# Designing a minibinder against DrrA

The target is the bacterial doxorubicin resistance ATP-binding protein DrrA.

Target sequence: MSIVEVKDLRKQYDPPKGVLAVDGVSFAIAEGEIFSLLGPNGAGKSTTISMLSCLLRPTGGDAVIDGHSIIRQPQAVKEIIGVVPQDVALYPDMSARENLLFWGRMYGLSGDGLKTRVDEVLELIALVDRQKDRIEKYSGGMKRRVNIGVALLHKPRVLYLDEPTVGIDPQSRRSILDGILALRDQGMTILYTTHYMAEAQELSDRIGIVDHGKMIALGTHEELVRIVGEQARVAARVDRDLDGMVARWRETPGVEQADLEGDEAILLTEDADEVLPRLFEAAAAAGSRITEINVSEPNLEMVFLHLTGRALRE

Starting binder: QRVPEEHLLEMFYYNFSEEQYKKFKKLYEEMKKKGELTEEEKKFLELMKKMLERVEKMDKKYKKMQ

The predicted pose of the binder on its target:
Amino acid sequence: MSIVEVKDLRKQYDPPKGVLAVDGVSFAIAEGEIFSLLGPNGAGKSTTISMLSCLLRPTGGDAVIDGHSIIRQPQAVKEIIGVVPQDVALYPDMSARENLLFWGRMYGLSGDGLKTRVDEVLELIALVDRQKDRIEKYSGGMKRRVNIGVALLHKPRVLYLDEPTVGIDPQSRRSILDGILALRDQGMTILYTTHYMAEAQELSDRIGIVDHGKMIALGTHEELVRIVGEQARVAARVDRDLDGMVARWRETPGVEQADLEGDEAILLTEDADEVLPRLFEAAAAAGSRITEINVSEPNLEMVFLHLTGRALRE
Amino acid sequence: QRVPEEHLLEMFYYNFSEEQYKKFKKLYEEMKKKGELTEEEKKFLELMKKMLERVEKMDKKYKKMQ
């Protein structure tokens, strides 16, 4: 049974010539499921979140959240969703408990009901023991968990998290991801957005891959990686002319696709054993040297590359 | 470290409906009229006032120009 149903959702800014930021996106989220939107920056993730939060009006389509349309019943939708924006929104000279009390009062909670709910939220985000420490002393991950707590105060049915790990150190990132998994394990329904493949893979029951405002693939991790079949991913670094090497490797027999990702070349091949010698030969012929090479099983980055011809983090 | 005011406003706009905002304004006016406030209530009232002022500024910028 789906608690979130999104049908042909569209947003065009300044029609008819303005940016079509979301171009007919459809998906559903089951109760207690983590669903991730995975895609590059600018793919329509934040615009989708804004429409599902009733902050931005769609130009077409609709979504129903626990039986309430974002178009016809926006008030009811906002009462059953919680939203964690990308940037930390806390009073830094106040403690976690003080921040939760402030926001709880803004939701209309008072007296013993407020105190009880704040205690419950502190348990949910695992910050009971640190609740009196000032936020400014917290790691980025701990600050993010308090923001998650704020979004939980009114007991939402669905929690939206918009790229919650961006700008966060690796250890704090681990803390955020563990907290999200714990919430799902307690029955929370979660819509998560990210451009990091590893997060989508680790967290999600189901994943929607978005690009240029369109849902280009949808399924479980296993269903999605089957799109590339038994293909292997080859990641390579060179000592010079990475752009030129990617172009050369794209023409190399057995290489299905090749693109840049940061300071690496990412290639897809059906037979790494056959292709690897050719990659080394091409590099030598071009006067370059492979300084690092890694061959791995199919992943969501390969799926994105296969479907679009571009690397996910390009 | 300081959090920019626009982040607090984002949290507000994402999580609060127009009806909840009206209830929040009503609560603020009722608390202003109380004769005796605890220190905690005084602090909350001050933060409420600042938040309401920020939202009114941003509403002129966003909702009327959208």

All structures and outcomes here are computed predictions, untested by experiment.

## Design 1

What happens with L8E, Y13F and N15Q in the binder's first helix, plus R54V in its third? The combination is computed to be strongly unfavorable. Binder Leu8 lies against target Ala89, Leu90 and Tyr91, whereas glutamate ends up beside the target's like-charged Asp87, plausibly a poor trade. The pose shifts and Phe13 loses the backbone hydrogen bond to target Lys78, although Gln15 preserves the bonds to target Val83 and Tyr107.

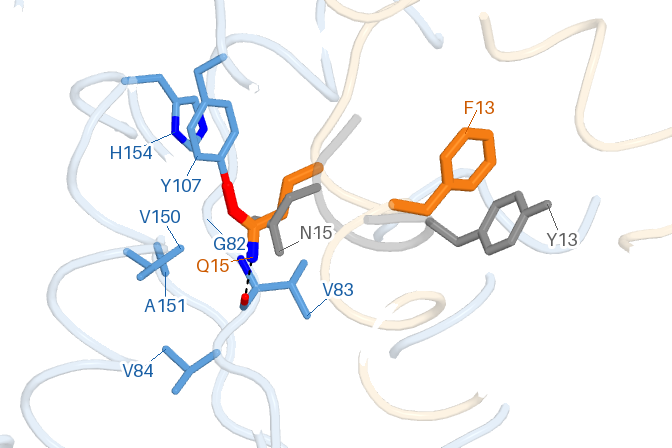
N15Q and Y13F near target Val83 and Tyr107, with old side chains gray, new ones orange and target residues blue. Dashes in these pictures mark polar contacts in a single prediction; the description keeps to bonds found in a majority of the models.

## Design 2

How does the binder take Y14F, S17V, Q20G and M31K? These changes are computed to be unfavorable. Binder Tyr14 hydrogen-bonds to target Ser50, and Ser17, in the following loop, to target Gln75. Neither replacement has a hydroxyl, which may explain why the binder adopts another pose, with both against target Met106.

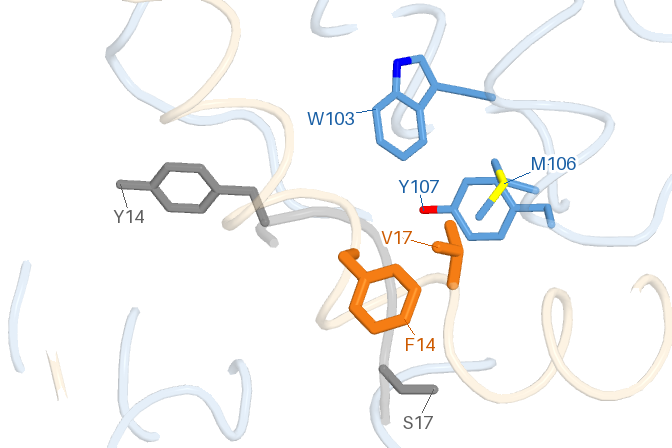
Y14F and S17V with target Trp103, Met106 and Tyr107, the old binder overlaid on the new pose.

## Design 3

What about Q1Y at the N-terminus with F16A in the loop? The pair is computed to be unfavorable. Position 1 only grazes the target either way. Binder Phe16, however, rests on target Trp103, Met106 and Tyr107. Alanine keeps the backbone bond to target Lys78 but leaves that hydrophobic patch, the likelier cause.

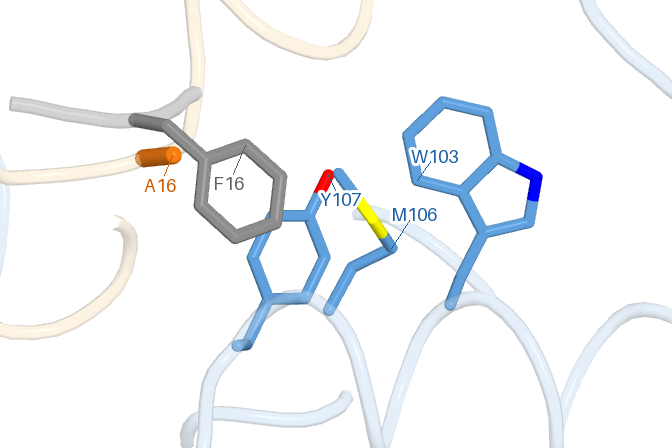
F16A beside target Trp103, Met106 and Tyr107.

## Design 4

Where do H7Y, L8F, M11N and L47I lead? The result is computed to be strongly unfavorable, and no reliable pose emerges. In the parent sequence, Met11 occupies a pocket of target Pro85, Ala89, Trp103, Val150 and Ala151. Short, polar asparagine probably suits it poorly, but the other changes also alter interface residues.

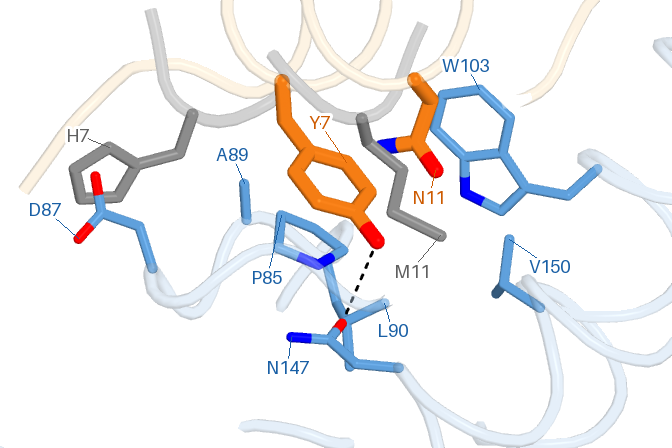
M11N and H7Y with target Pro85, Asp87, Ala89 and Trp103.

## Design 5

How does the first helix fare with the aromatic changes H7Y, E10F, M11Y and Y14F? Together they are computed to be strongly unfavorable. Binder Tyr7 retains a hydrogen bond to target Asp87 but loses the one to Val88's backbone. Tyr11 contacts less of the pocket, and Phe14 gives up target Ser50, touching only Leu55. Hydroxyl placement may matter at both 11 and 14.

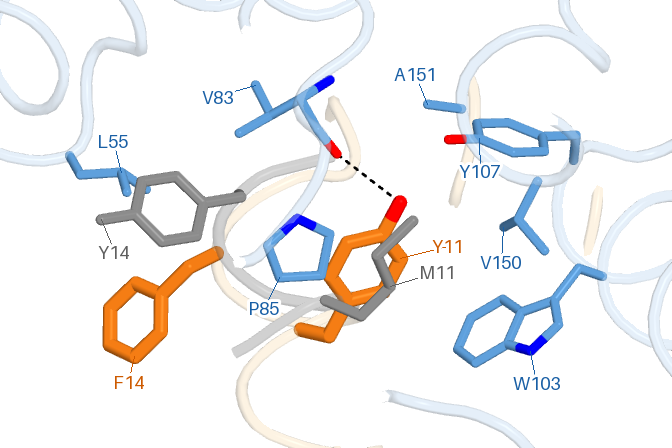
M11Y and Y14F among target Leu55, Pro85, Trp103 and Val150.

## Design 6

What follows from Y14H, N15Y, E18S and F24Y? This set is computed to be strongly unfavorable, leaving the binder's placement uncertain. Histidine may be too short to replace binder Tyr14 at target Ser50, and tyrosine too bulky where Asn15 bonds to the backbone of target Val83.

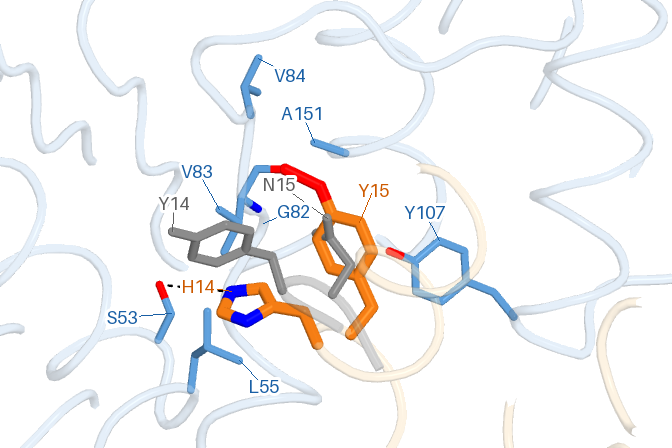
Y14H and N15Y near target Ser53, Leu55, Val83 and Tyr107.

## Design 7

What do R2I, V3F, L8Y and Q20N do? They are computed to be strongly unfavorable. Binder Phe3 settles onto target Val88, Ala89 and Leu90, while Tyr8 leaves the latter two for Trp103. Binder His7 and Phe16 lose hydrogen bonds to the target, suggesting that the new rings disturb the existing fit.

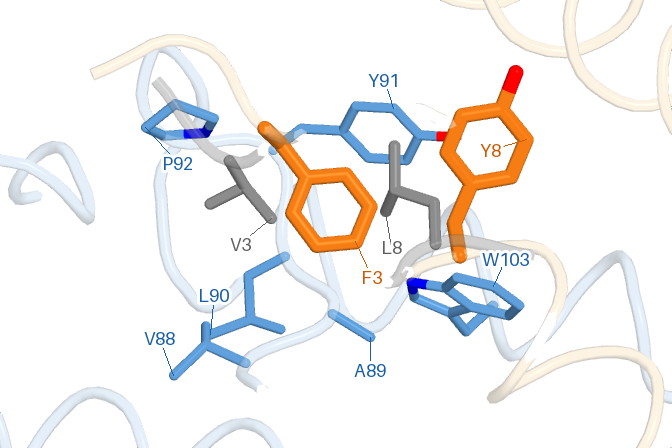
L8Y and V3F along target Val88 to Pro92 and Trp103.

## Design 8

Does anything move with Q1F and, in the second helix, F24Q? The effect is computed to be neutral. Binder Phe1 now lies against target Pro92, Glu136 and Lys143. Gln24 maintains contact with target Met106 and adds a hydrogen bond to its backbone. These extra contacts bring no net gain, so the parent sequence stays.

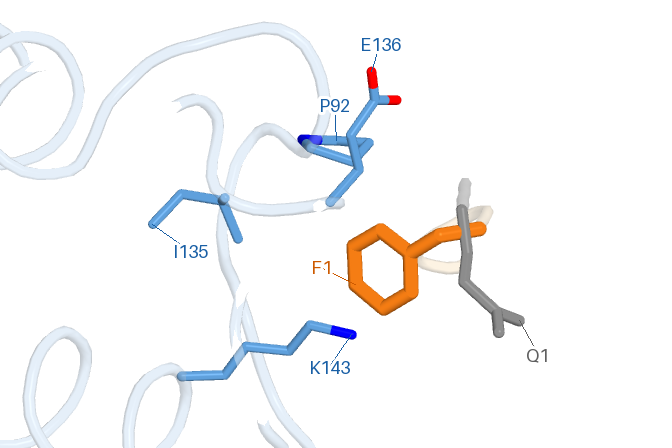
Q1F beside target Pro92, Glu136 and Lys143.

## Design 9

How do Q1K and L8F combine? The outcome is computed to be unfavorable. Binder Lys1 merely brushes target Pro92. Phe8 keeps leucine's partners and adds target Trp103, but binder Met11 loses target Ala151, so the larger ring may crowd its neighbor.

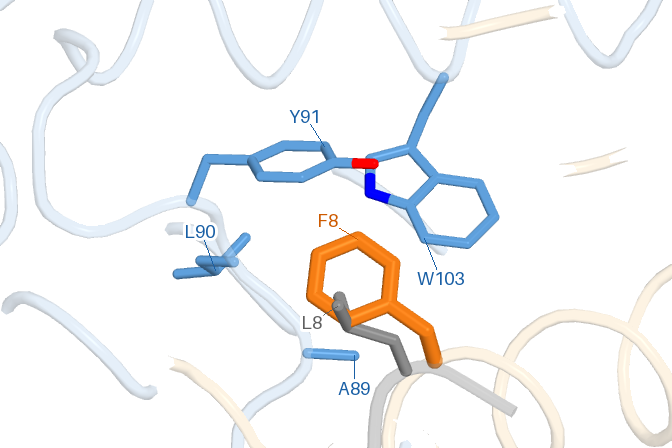
L8F against target Ala89, Leu90, Tyr91 and Trp103.

## Design 10

And Q1K paired with E19N in the second helix? This pairing is computed to be neutral. Binder Asn19 removes a like charge near target Glu79 but gives up contact with Gln75. Because Q1K is tolerated here, L8F is the likelier liability in design 9.

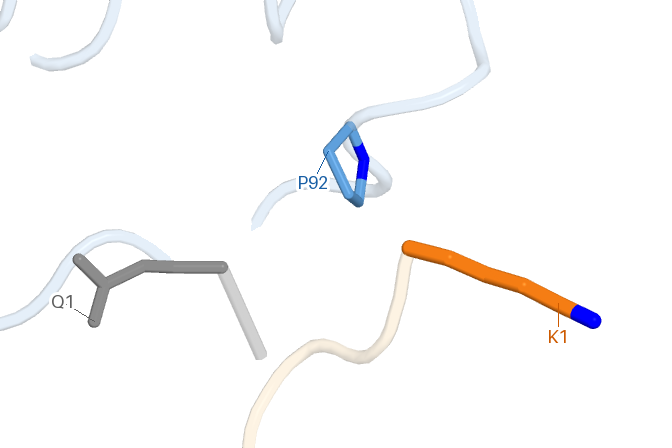
Q1K near target Pro92, the old binder overlaid on the new pose.

## Design 11

What comes of F12Y in the first helix and L47K in the third? The two are computed to be favorable, and both enter the parent sequence. Binder Tyr12 stays on target Met106. Lys47 loses leucine's contact with target Phe102, keeps Tyr91 and Met94, and forms a salt bridge with Asp93. Its long, charge-tipped chain seems suited to this mixed surface, though neither change is tested alone.

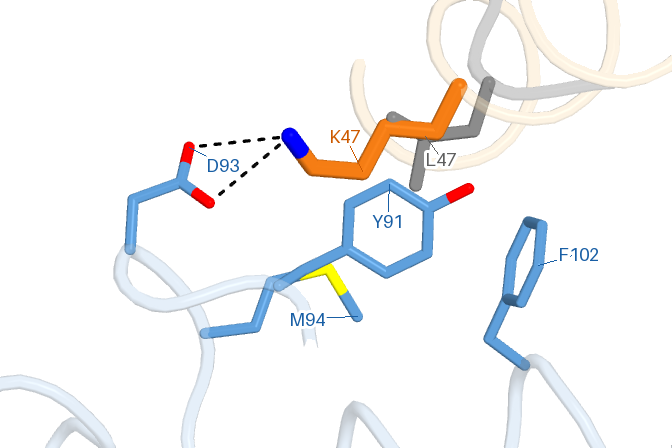
L47K with target Tyr91, Asp93, Met94 and Phe102.

## Design 12

How does the new parent sequence respond to M11F and S17T? These changes are computed to be favorable and are carried forward. Binder Phe11 touches the same target residues as the outgoing methionine: Pro85, Ala89, Trp103 and Val150. A rigid, nonpolar ring may fill that pocket better. Thr17 stays on target Gln75 but loses a hydrogen bond to Glu79, so contacts alone do not explain the gain.

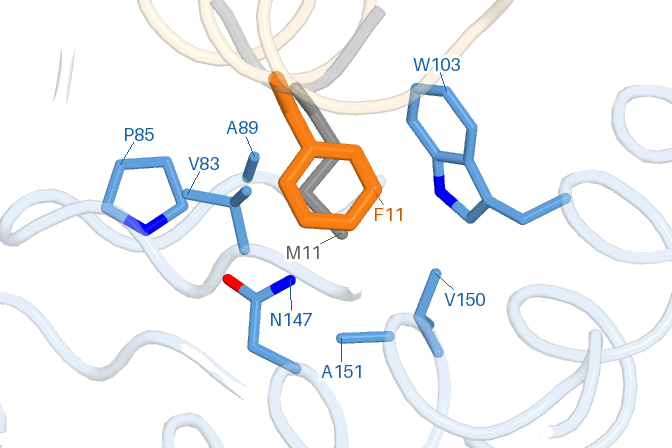
M11F among target Pro85, Ala89, Trp103 and Val150.

## Design 13

What is the effect of E10D, F11H, F44R and M48L? It is computed to be strongly unfavorable, with no dependable pose. Histidine brings polarity to the binder residue that fills the hydrophobic pocket, and F44R places a positive charge where phenylalanine meets target Arg105. Either could contribute.

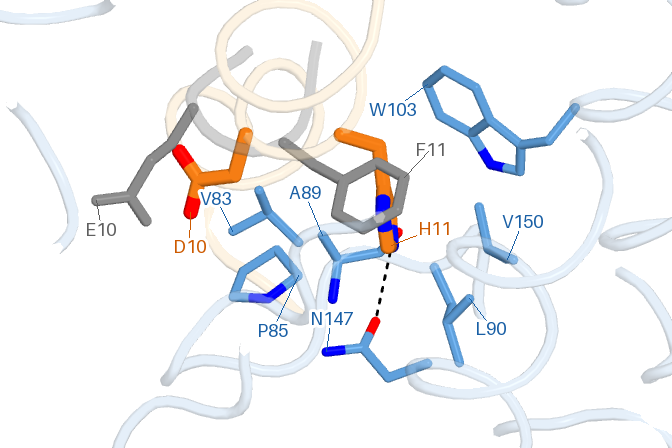
F11H and E10D with target Pro85, Ala89, Trp103 and Val150.

## Design 14

What happens with V3S near the N-terminus and V55I, M58T and M65L in the third helix? The group is computed to be favorable and is kept. Binder Ser3 drops valine's contact with target Pro92, and positions 55 and 58 still make no lasting contact. Unlike methionine, Leu65 reaches target Leu56 and forms a backbone hydrogen bond with Arg57. This extension may help, as may binder His7 regaining its bond to target Val88.

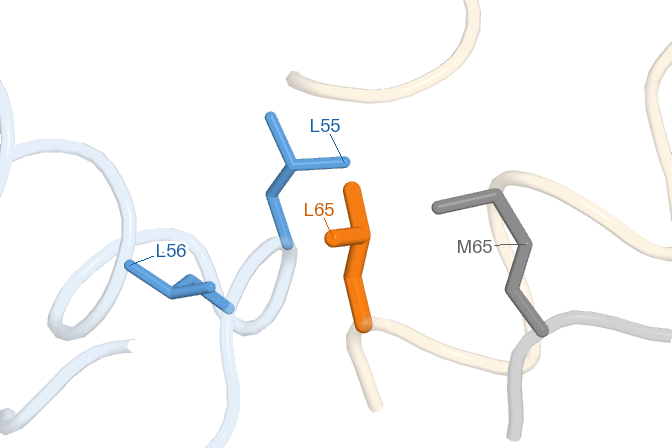
M65L beside target Leu55 and Leu56, the old binder overlaid on the new pose.

## What the predictions favor

Design 14 is the best overall, computed to be far more favorable than the start, with a confidently predicted interface. It carries V3S, M11F, F12Y, S17T, L47K, V55I, M58T and M65L.

Final binder: QRSPEEHLLEFYYYNFTEEQYKKFKKLYEEMKKKGELTEEEKKFLEKMKKMLERIEKTDKKYKKLQ

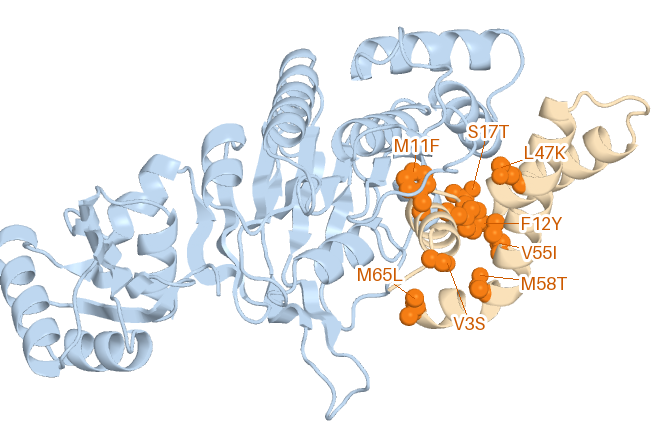
The final complex, with the target pale blue, the binder pale orange and changed side chains as orange spheres.

The predictions favor a hydrophobic center on the binder's first helix and loop: leucine at 8 against target Ala89 to Tyr91, phenylalanine at 11 between target Pro85, Trp103 and Val150, and phenylalanine at 16 over target Met106 and Tyr107. Around it, they favor keeping binder His7, Tyr14 and Asn15, which hydrogen-bond to target Val88, Ser50 and Val83, respectively. On the third helix, the preferred designs have lysine at 47 near target Asp93 and leucine at 65 on target Leu56.

Judging from changes made in combination, the predictions disfavor polar groups at binder position 11, acid or aromatic rings at 8, loss of the tyrosine at 14 and a small side chain at 16.